Engineer: Let's start with the two sequences. The target is Etp, a low molecular weight protein-tyrosine-phosphatase from Corynebacterium, or possibly one domain of it: MTSVLFVCTANICRSPLAEALWRHRGFQASSAGVAARNGLPMHELSLAELRRRGVPAAPQSGDSSGSQPGTSRLATAREIREADVVLCMEAEHRAALTRIAPAAIAKTFTLPEYAAILRDHPGSTPREAHRKRRGYQESDIADPIGGTAEDFKECADRIDALLDVIGQHMA
The starting binder is a 66-residue minibinder: QSLVEEFREEPTESALFLLGMRVIMEATDEQVEKFRKLKHKFRKSSGKEKEKVAEELHDLFQEALN

This is the structural model for those sequences.
């Protein structure tokens, strides 16, 4: 089963939301941040968006006990290399991930970019999507932190819709 | 220090992102909260308001990262 690593900056708003939504669809996922302090809980407004959708928060990645809800953590080169695909929220995240693990460039995409490629080219593997990425200029998923509950809702709605596209068109 | 001065001269998205990562990792919780609000305002503002917010961000970067 294809494993996805979702990445944002702090691993408290966007990437843990995406992880929970993807797991709820029955897929393997984990999440991390490029500038995360370890051990912080998911943001309450992102949790509210999961509750509104009836989706439980994901457990801590790598925690076989299942007793701890997931908390923030810094992305490691090993995790990036081990994931089958890495999906992040902004072009700046993609750049940071490539600096951490240069060999992973062919499987590292922004979420909007990957969805657009798969919509146009259903069934593409990450490597095939990488060869097709030229010409895709999708806008970033902006960080809702510092904003209102509506900003968090809009962010969650967009992530949810993009994950639908990816789930419908992946190999 | 030069990235903070580069941001003051021209507040690019790359400089904002890199300095923001340092604030999140190195600064106090209060400074991180202030950064997050200012970044949100910066992205939503234009013209003179954006210039004022950029100056506030520069002051925060000087305070938090030095």
């Amino acid at each position: 089963m294809t494993s996805v690593l979702f990445v944002c900056t702090a691993n408290i708003c966007r990437s843990p939301l995406a992880e929970a939504l993807w797991r709820h669809r029955g897929f393997q996922a984990s999440s991390a941040g490029v500038a995360a302090r370890n051990g912080l809980p998911m943001h309450e407004l992102s949790l509210a968006e999961l509750r509104r959708r009836g989706v439980p928060a994901a457990p801590q990645s790598g925690d076989s006990s299942g007793s701890q809800p997931g908390t923030s953590r810094l992305a490691t080169a090993r995790e990036i290399r081990e994931a089958d695909v890495v999906l992040c929220m902004e072009a700046e995240h993609r750049a940071a991930l490539t600096r951490i693990a240069p060999a992973a460039i062919a499987k590292t995409f922004t979420l909007p970019e990957y969805a657009a490629i798969l919509r146009d080219h259903p069934g593409s593997t990450p490597r095939e999507a990488h060869r097709k990425r030229r010409g895709y200029q999708e806008s970033d998923i902006a960080d809702p932190i510092g904003g209102t509950a509506e900003d968090f809702k809009e962010c969650a709605d967009r992530i949810d819709a993009l994950l639908d596209v990816i789930g419908q068109h992946m190999a | 220090q030069s990235l903070v001065e580069e941001f003051r001269e021209e507040p690019t998205e790359s400089a904002l992102f890199l300095l923001g990562m340092r604030v999140i990792m190195e600064a106090t919780d209060e400074q991180v909260e202030k950064f997050r609000k200012l970044k949100h305002k910066f992205r939503k503002s234009s013209g003179k308001e954006k210039e004022k917010v950029a100056e506030e961000l520069h002051d925060l970067f000087q305070e938090a990262l030095n």
Where does it sit?

Analyst: On a patch of target loops and helix ends. Binder helix 2 lies along the target's Val34 to Arg37 loop and the helix carrying Glu92 and His93. Phe17 packs against those last two, Met21 against Val34 and Ala35, Ile24 against Ala35, and Met25 against Ala35 and Ala36. The backbones of Ile24 and Ala27 hydrogen-bond to Arg37, which also pairs with binder Asp29. Binder helix 3 covers the target's 140s loop: Arg36 packs on Ile145, His40 on Gly146, Gly147 and Asp151, and Lys44 forms a salt bridge with Asp151. The structures and binding effects discussed here are all computed, plausible perhaps, but not measured; whether any design really binds is unknown.

Engineer: We compare each trial with the best design so far, the incumbent, which for now is the starting binder. Trial 1 is I24F, on helix 2. Should I prioritize it when choosing which binders to make?

Analyst: No, deprioritize it; predicted binding falls sharply. Ile24 packs on target Ala35, and its backbone bonds to Arg37. With Phe24 the model can't place the binder with confidence, so the new contacts are unreadable. Phenylalanine is bulkier, and probably fits poorly against Ala35. The incumbent stays.

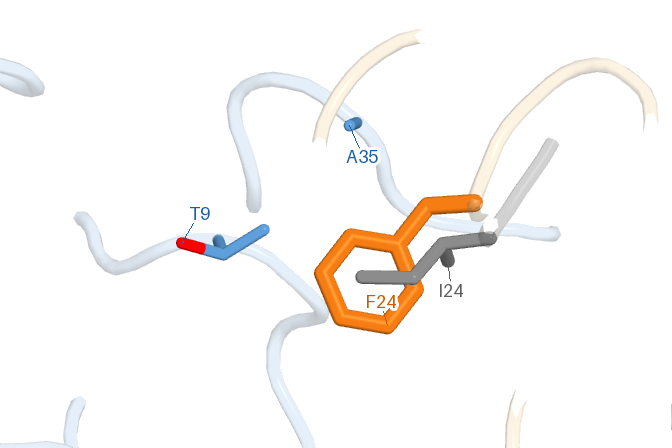
Close-up of I24F, with the old side chain in gray, the new one in orange and target residues Thr9 and Ala35 in blue. The close-ups each come from a single predicted structure, whose polar contacts are dashed; the description keeps to bonds found in a majority of the models.

Engineer: Trial 2 is M21R, one helical turn before Ile24. Does it cost us anything in binding to the target?

Analyst: Yes, a large loss is predicted. Met21 packs on target Val34 and Ala35, both nonpolar. Arginine brings a positive charge there, which is likely unwelcome, and the predicted placement becomes unreliable. The incumbent is unchanged.

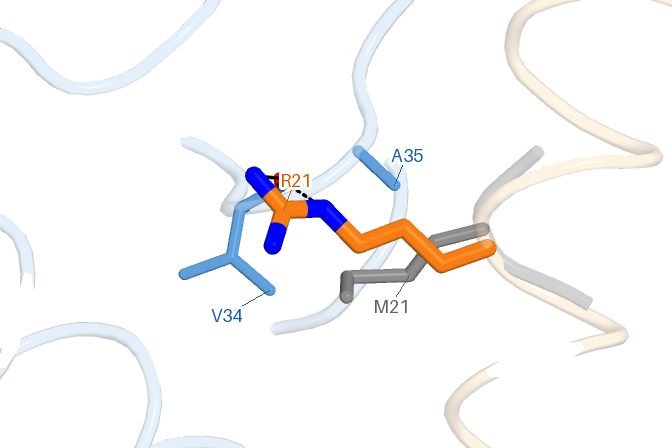
Close-up of M21R, with target residues Val34 and Ala35.

Engineer: Trial 3 moves to helix 3 with R36I. Does it help or hurt?

Analyst: It hurts, by a plain margin in the predictions. Ile36 still packs on target Ile145, as Arg36 does. Elsewhere, binder Lys39 gains a salt bridge with Asp143, while Met25 loses Ala36. That mixed exchange doesn't clearly explain the drop. We keep the incumbent.

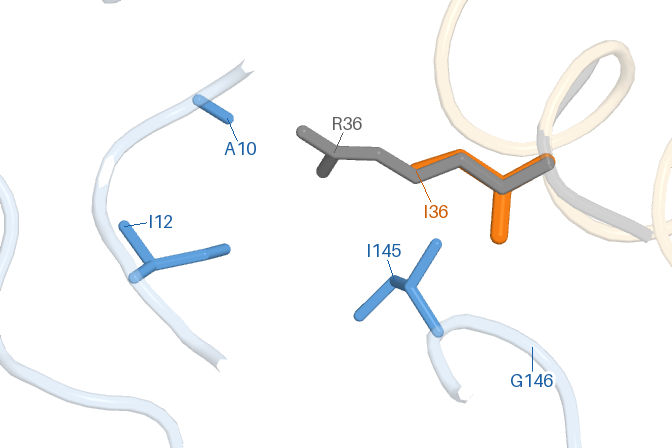
Close-up of R36I, with target residues Ala10, Ile12, Ile145 and Gly146.

Engineer: Trial 4 is F17T, back on helix 2. Should I prioritize it?

Analyst: No; the model expects much weaker binding. Phe17 spreads an aromatic ring over target Glu92 and His93. Threonine is smaller and has no ring, so it probably can't fill that role, and no dependable placement emerges. The incumbent holds.

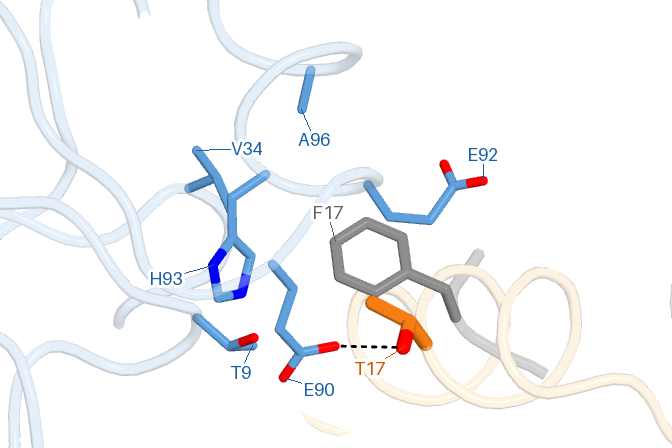
Close-up of F17T, with target residues Thr9, Val34, Glu90, Glu92, His93 and Ala96.

Engineer: Trial 5 combines F17E, E26V and A27M, running from helix 2 into the loop after it. Does the set cost us binding?

Analyst: Yes, a great deal, by prediction. The incumbent has Phe17 on Glu92 and His93, Glu26 just reaching Arg37, and Ala27 bonding to Arg37 through its backbone. None of the replacements has a trustworthy position. F17E puts a negative charge near target Glu92, a likely handicap, but the three mutations can't be separated. The incumbent remains.

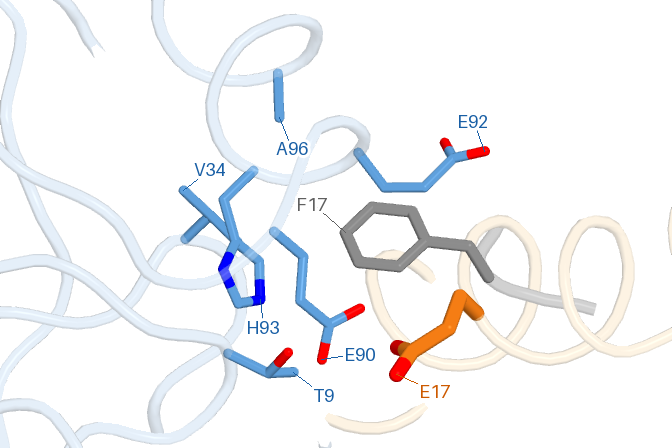
Close-up of F17E, with target residues Thr9, Val34, Glu90, Glu92, His93 and Ala96.

Engineer: Trial 6 is I24G. Does it help or hurt?

Analyst: It hurts badly, according to the model. Glycine has no side chain to replace Ile24's packing on target Ala35, which is probably part of the problem. The binder's placement is again uncertain, so the fate of the backbone bond to Arg37 is unknown. No change of incumbent.

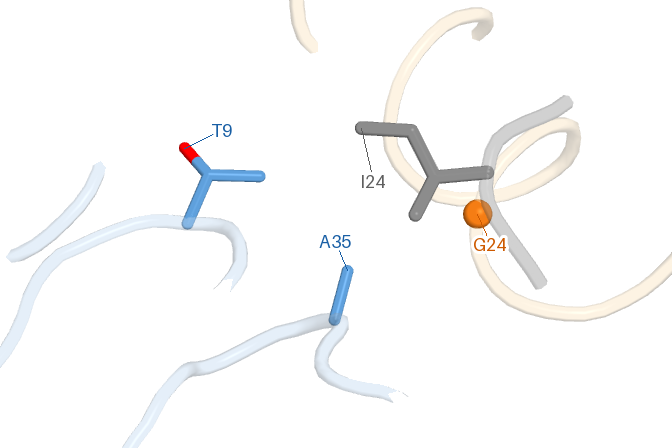
Close-up of I24G, with target residues Thr9 and Ala35.

Engineer: Trial 7 is R36K. Should I prioritize it when choosing which binders to make?

Analyst: No, put it low on the list; a large fall is predicted. Lysine keeps the positive charge of Arg36, so charge alone doesn't seem to be what this position supplies beside target Ile145. With no reliable placement for Lys36, the contacts can't say more. The incumbent stands.

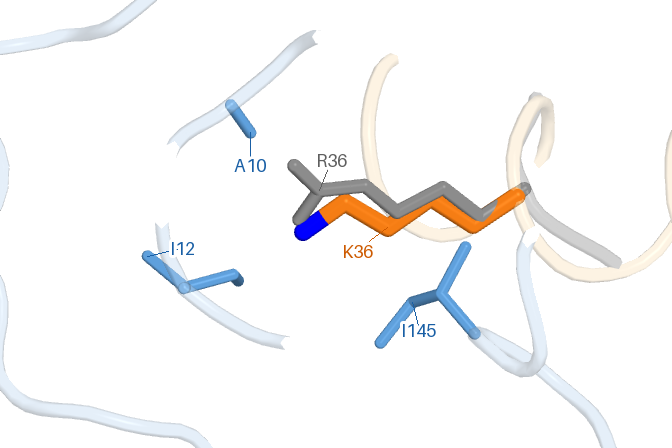
Close-up of R36K, with target residues Ala10, Ile12 and Ile145.

Engineer: Trial 8 joins E13Q and M21S on helix 2 with R36P on helix 3. Does the combination cost us anything?

Analyst: No clear cost; predicted binding is about level. Gln13 grazes target Glu92 much as Glu13 does. Ser21 gives up the packing on Val34 and only brushes Thr9 and Ala35, while Pro36 still packs on Ile145. Met25 gains Leu74, and Lys39 gains a salt bridge with Asp143, which may offset the weaker contact at 21. The incumbent is retained.

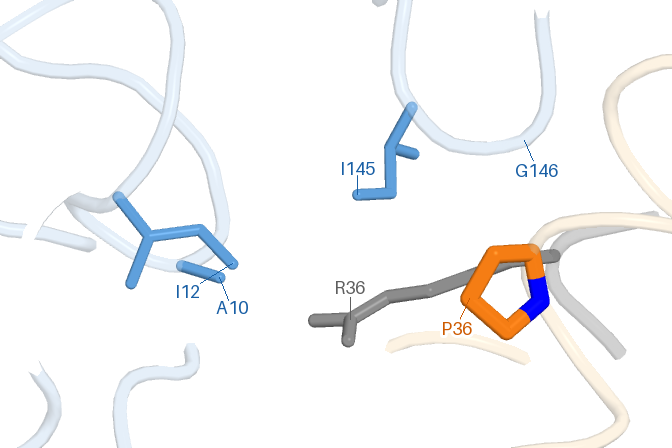
Close-up of R36P, with target residues Ala10, Ile12, Ile145 and Gly146.

Engineer: Trial 9 combines M21I and I24M on helix 2 with R43V on helix 3. Does it help or hurt?

Analyst: It hurts, with a large predicted loss. Ile21 keeps Ala35 but drops Val34. Met24 shifts to Thr9, losing both Ala35 and the backbone bond to Arg37. Val43 no longer reaches Asp143, Met25 loses Ala36, and binder Glu13 ends up near target Asp140, where like charges should repel. No single mutation can be blamed. The incumbent carries on.

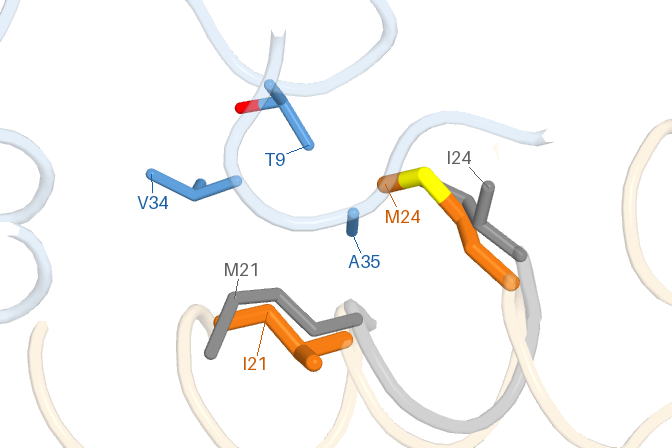
Close-up of I24M and M21I, with target residues Thr9, Val34 and Ala35.

Engineer: Trial 10 pairs E13K with M25F, both on helix 2. Should I prioritize it?

Analyst: No; predicted binding drops steeply. Glu13 only grazes target Glu92, whereas Met25 packs on Ala35 and Ala36. Neither replacement has a credible position, so the contacts don't reveal which mutation matters. The incumbent is kept.

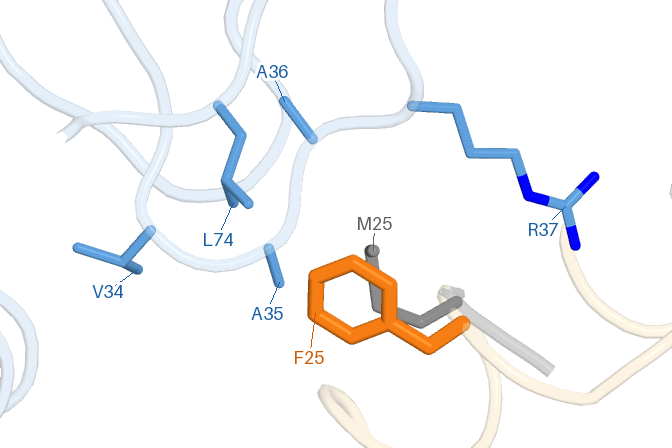
Close-up of M25F, with target residues Val34, Ala35, Ala36, Arg37 and Leu74.

Engineer: Trial 11 is E13Y alone. Does it cost us anything in binding to the target?

Analyst: No, it gains binding in the predictions. Glu13 barely meets target Glu92, a residue of the same charge. Tyr13 packs on Glu92 and hydrogen-bonds to Glu90, so swapping a negative charge for a neutral aromatic probably suits this acidic spot. Arg43 also picks up Ala142. E13Y is carried forward in the new incumbent.

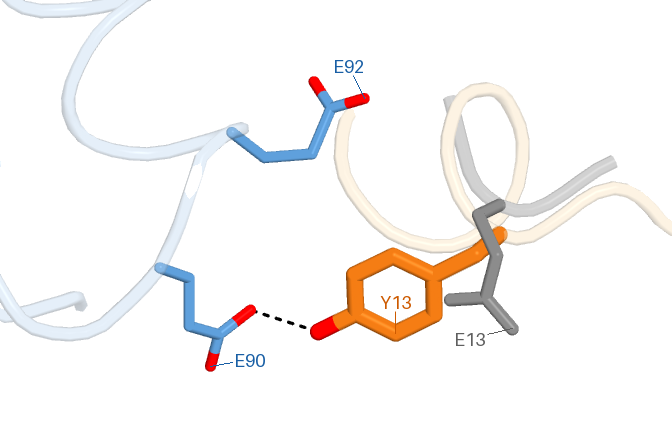
Close-up of E13Y, with target residues Glu90 and Glu92.

Engineer: Trial 12 builds on that with Y13W and H40F, the second on helix 3. Does the pair help or hurt?

Analyst: It helps; the model ranks it better. Trp13 only skims Glu90 and Glu92, losing Tyr13's hydrogen bond. Phe40 keeps the packing on target Gly146, Gly147 and Asp151 but gives up His40's hydrogen bond to Asp151. On contacts alone this looks like a loss, so the gain isn't explained, nor can it be assigned to either mutation. Both go into the new incumbent.

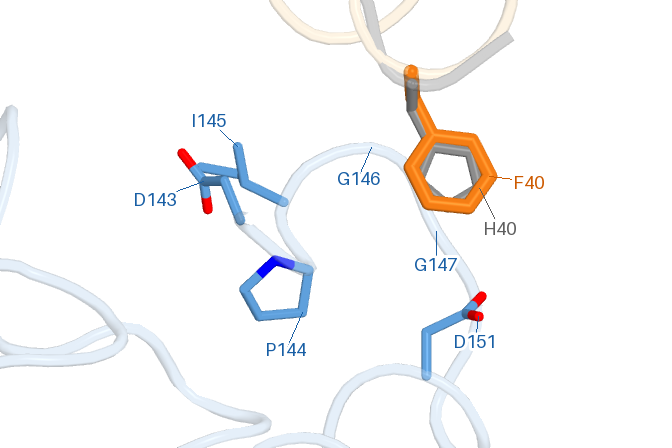
Close-up of H40F, with target residues Asp143, Pro144, Ile145, Gly146, Gly147 and Asp151.

Engineer: Trial 13 applies W13R, M25R and R36Y together. Should I prioritize it?

Analyst: Yes, prioritize it; predicted binding rises. Arg13 forms a salt bridge with target Asp140. Arg25 packs on Ala35 and Leu74, and its side chain hydrogen-bonds to the backbone of Ala36. Tyr36 still packs on Ile145. The added polar contacts probably contribute, though the three can't be ranked. All of them join the incumbent.

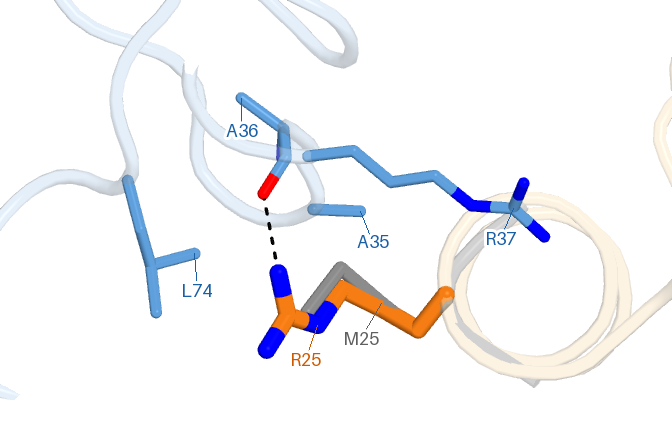
Close-up of M25R, with target residues Ala35, Ala36, Arg37 and Leu74.

Engineer: Trial 14 is A27G, in the loop, with K39F on helix 3. Does it cost us anything?

Analyst: Yes, a large loss is predicted. Gly27 keeps the backbone bond to target Arg37. Phe39, being uncharged, can't keep Lys39's salt bridge with Asp143, a plausible contributor. Arg43 also loses Ala142, while Ser14 gains a hydrogen bond to Glu92. The two mutations remain unseparated, and the incumbent stays.

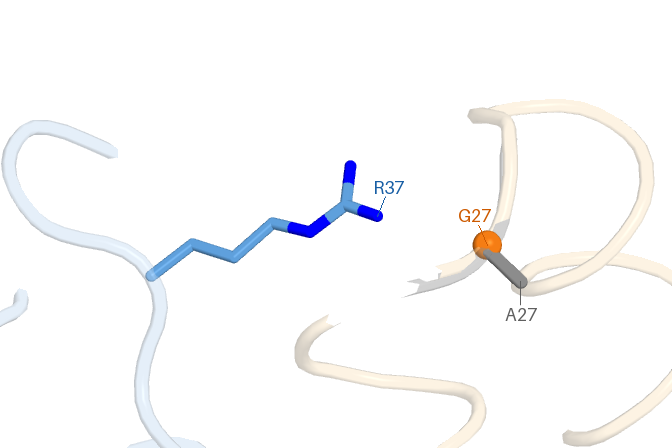
Close-up of A27G, with target residue Arg37.

Engineer: Trial 15 is R43F, further along helix 3. Does it help or hurt?

Analyst: Neither, as far as the model can tell. Arg43 packs on target Ala142, and its side chain hydrogen-bonds to the backbone of Asp143. Phe43 holds no steady contact, so those interactions probably add little overall. The incumbent is unchanged.

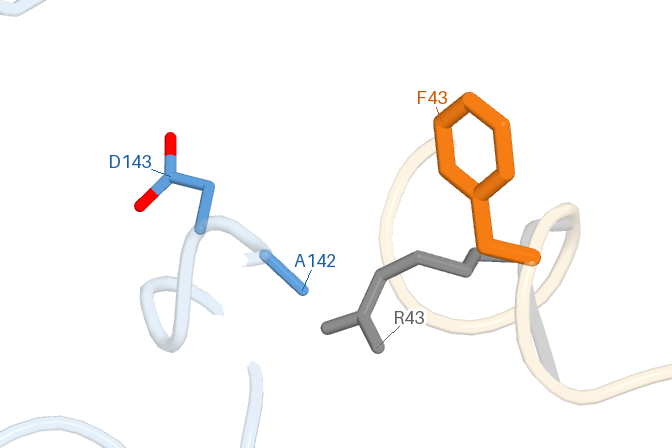
Close-up of R43F, with target residues Ala142 and Asp143.

Engineer: Trial 16 is K39R. Should I prioritize it when choosing which binders to make?

Analyst: No particular reason; predicted binding is about the same. Arg39 keeps the salt bridge with target Asp143 and packs on it too, while Arg43 loses Ala142. Keeping the positive charge likely preserves what matters here. The incumbent stays.

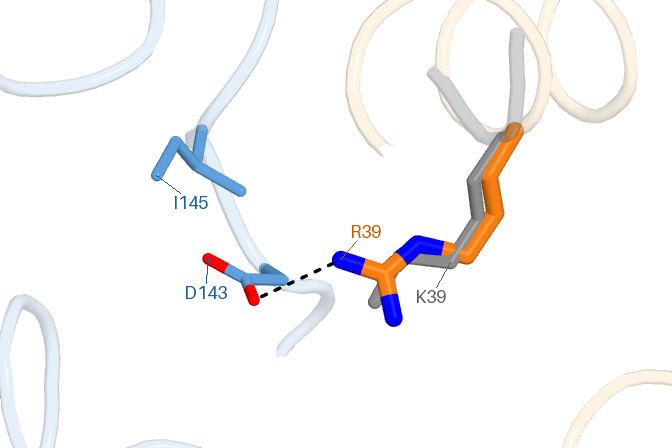
Close-up of K39R, with target residues Asp143 and Ile145.

Engineer: Trial 17 is F40L. Does it cost us binding?

Analyst: Yes, a plain loss is predicted. Phe40 packs on target Gly146, Gly147 and Asp151; Leu40 keeps only Gly146. Leucine is nonpolar too, but lacks the flat ring that probably covers this surface better. We hold on to the incumbent.

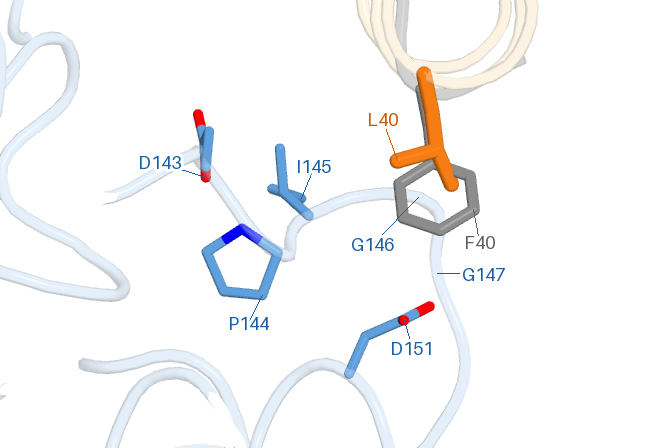
Close-up of F40L, with target residues Asp143, Pro144, Ile145, Gly146, Gly147 and Asp151.

Engineer: Trial 18 is F40Y. Does it help or hurt?

Analyst: Neither; predicted binding is about equal. Tyr40 retains all of Phe40's packing and adds a hydrogen bond to target Asp151. That bond brings no visible gain, which suggests the ring does most of the work. The incumbent stays.

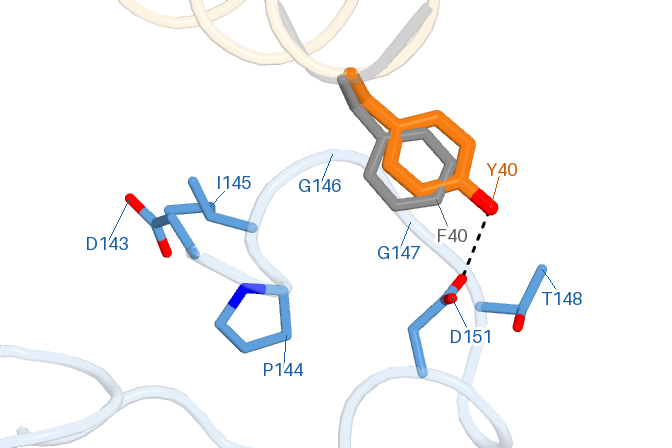
Close-up of F40Y, with target residues Asp143, Pro144, Ile145, Gly146, Gly147, Thr148 and Asp151.

Engineer: So which design finishes on top?

Analyst: The one from trial 13, which differs from the start by E13R, M25R, R36Y and H40F. Its predicted binding is far stronger than the starting binder's, and its modelled interface is confident. Its sequence is: QSLVEEFREEPTRSALFLLGMRVIREATDEQVEKFYKLKFKFRKSSGKEKEKVAEELHDLFQEALN

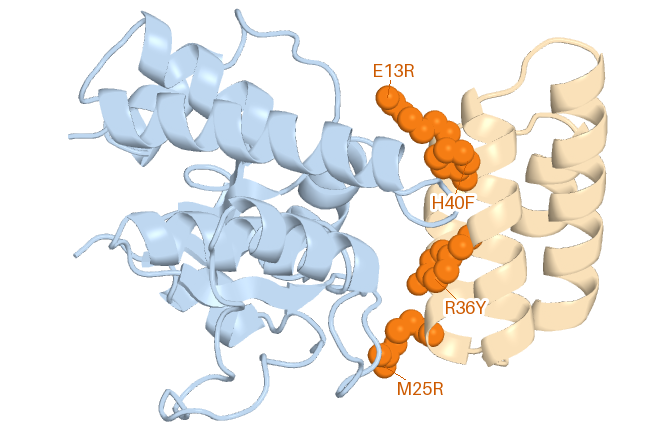
The whole final complex, with the target in pale blue, the binder in pale orange and the side chains that differ from the start as orange spheres.

Engineer: What does this target want from a binder?

Analyst: On helix 2, the predictions favor Phe17 over Glu92 and His93, and Ile24 against Ala35; threonine at 17, and phenylalanine or glycine at 24, each fail alone. Position 21 favors a nonpolar side chain beside Val34 and Ala35. Arginine fails there, though serine passes within a trio.

Position 13 favors losing its glutamate. Tyrosine helps alone, and arginine, facing Asp140, belongs to a winning trio, but lysine sits in a failed pair, so positive charge isn't a sure recipe. Arg25 comes from that same winning trio, so its own share is unknown.

On helix 3, position 40 wants an aromatic ring over Gly146 and Gly147, not leucine. Position 39 favors a positive charge facing Asp143, with the warning against phenylalanine resting on a double mutation. At 36, avoid lysine and isoleucine; tyrosine beside Ile145 looks promising but was never isolated. Position 43 tolerates phenylalanine. Asp29, paired with Arg37, and Lys44, paired with Asp151, were never varied, so keeping them is simply the cautious choice.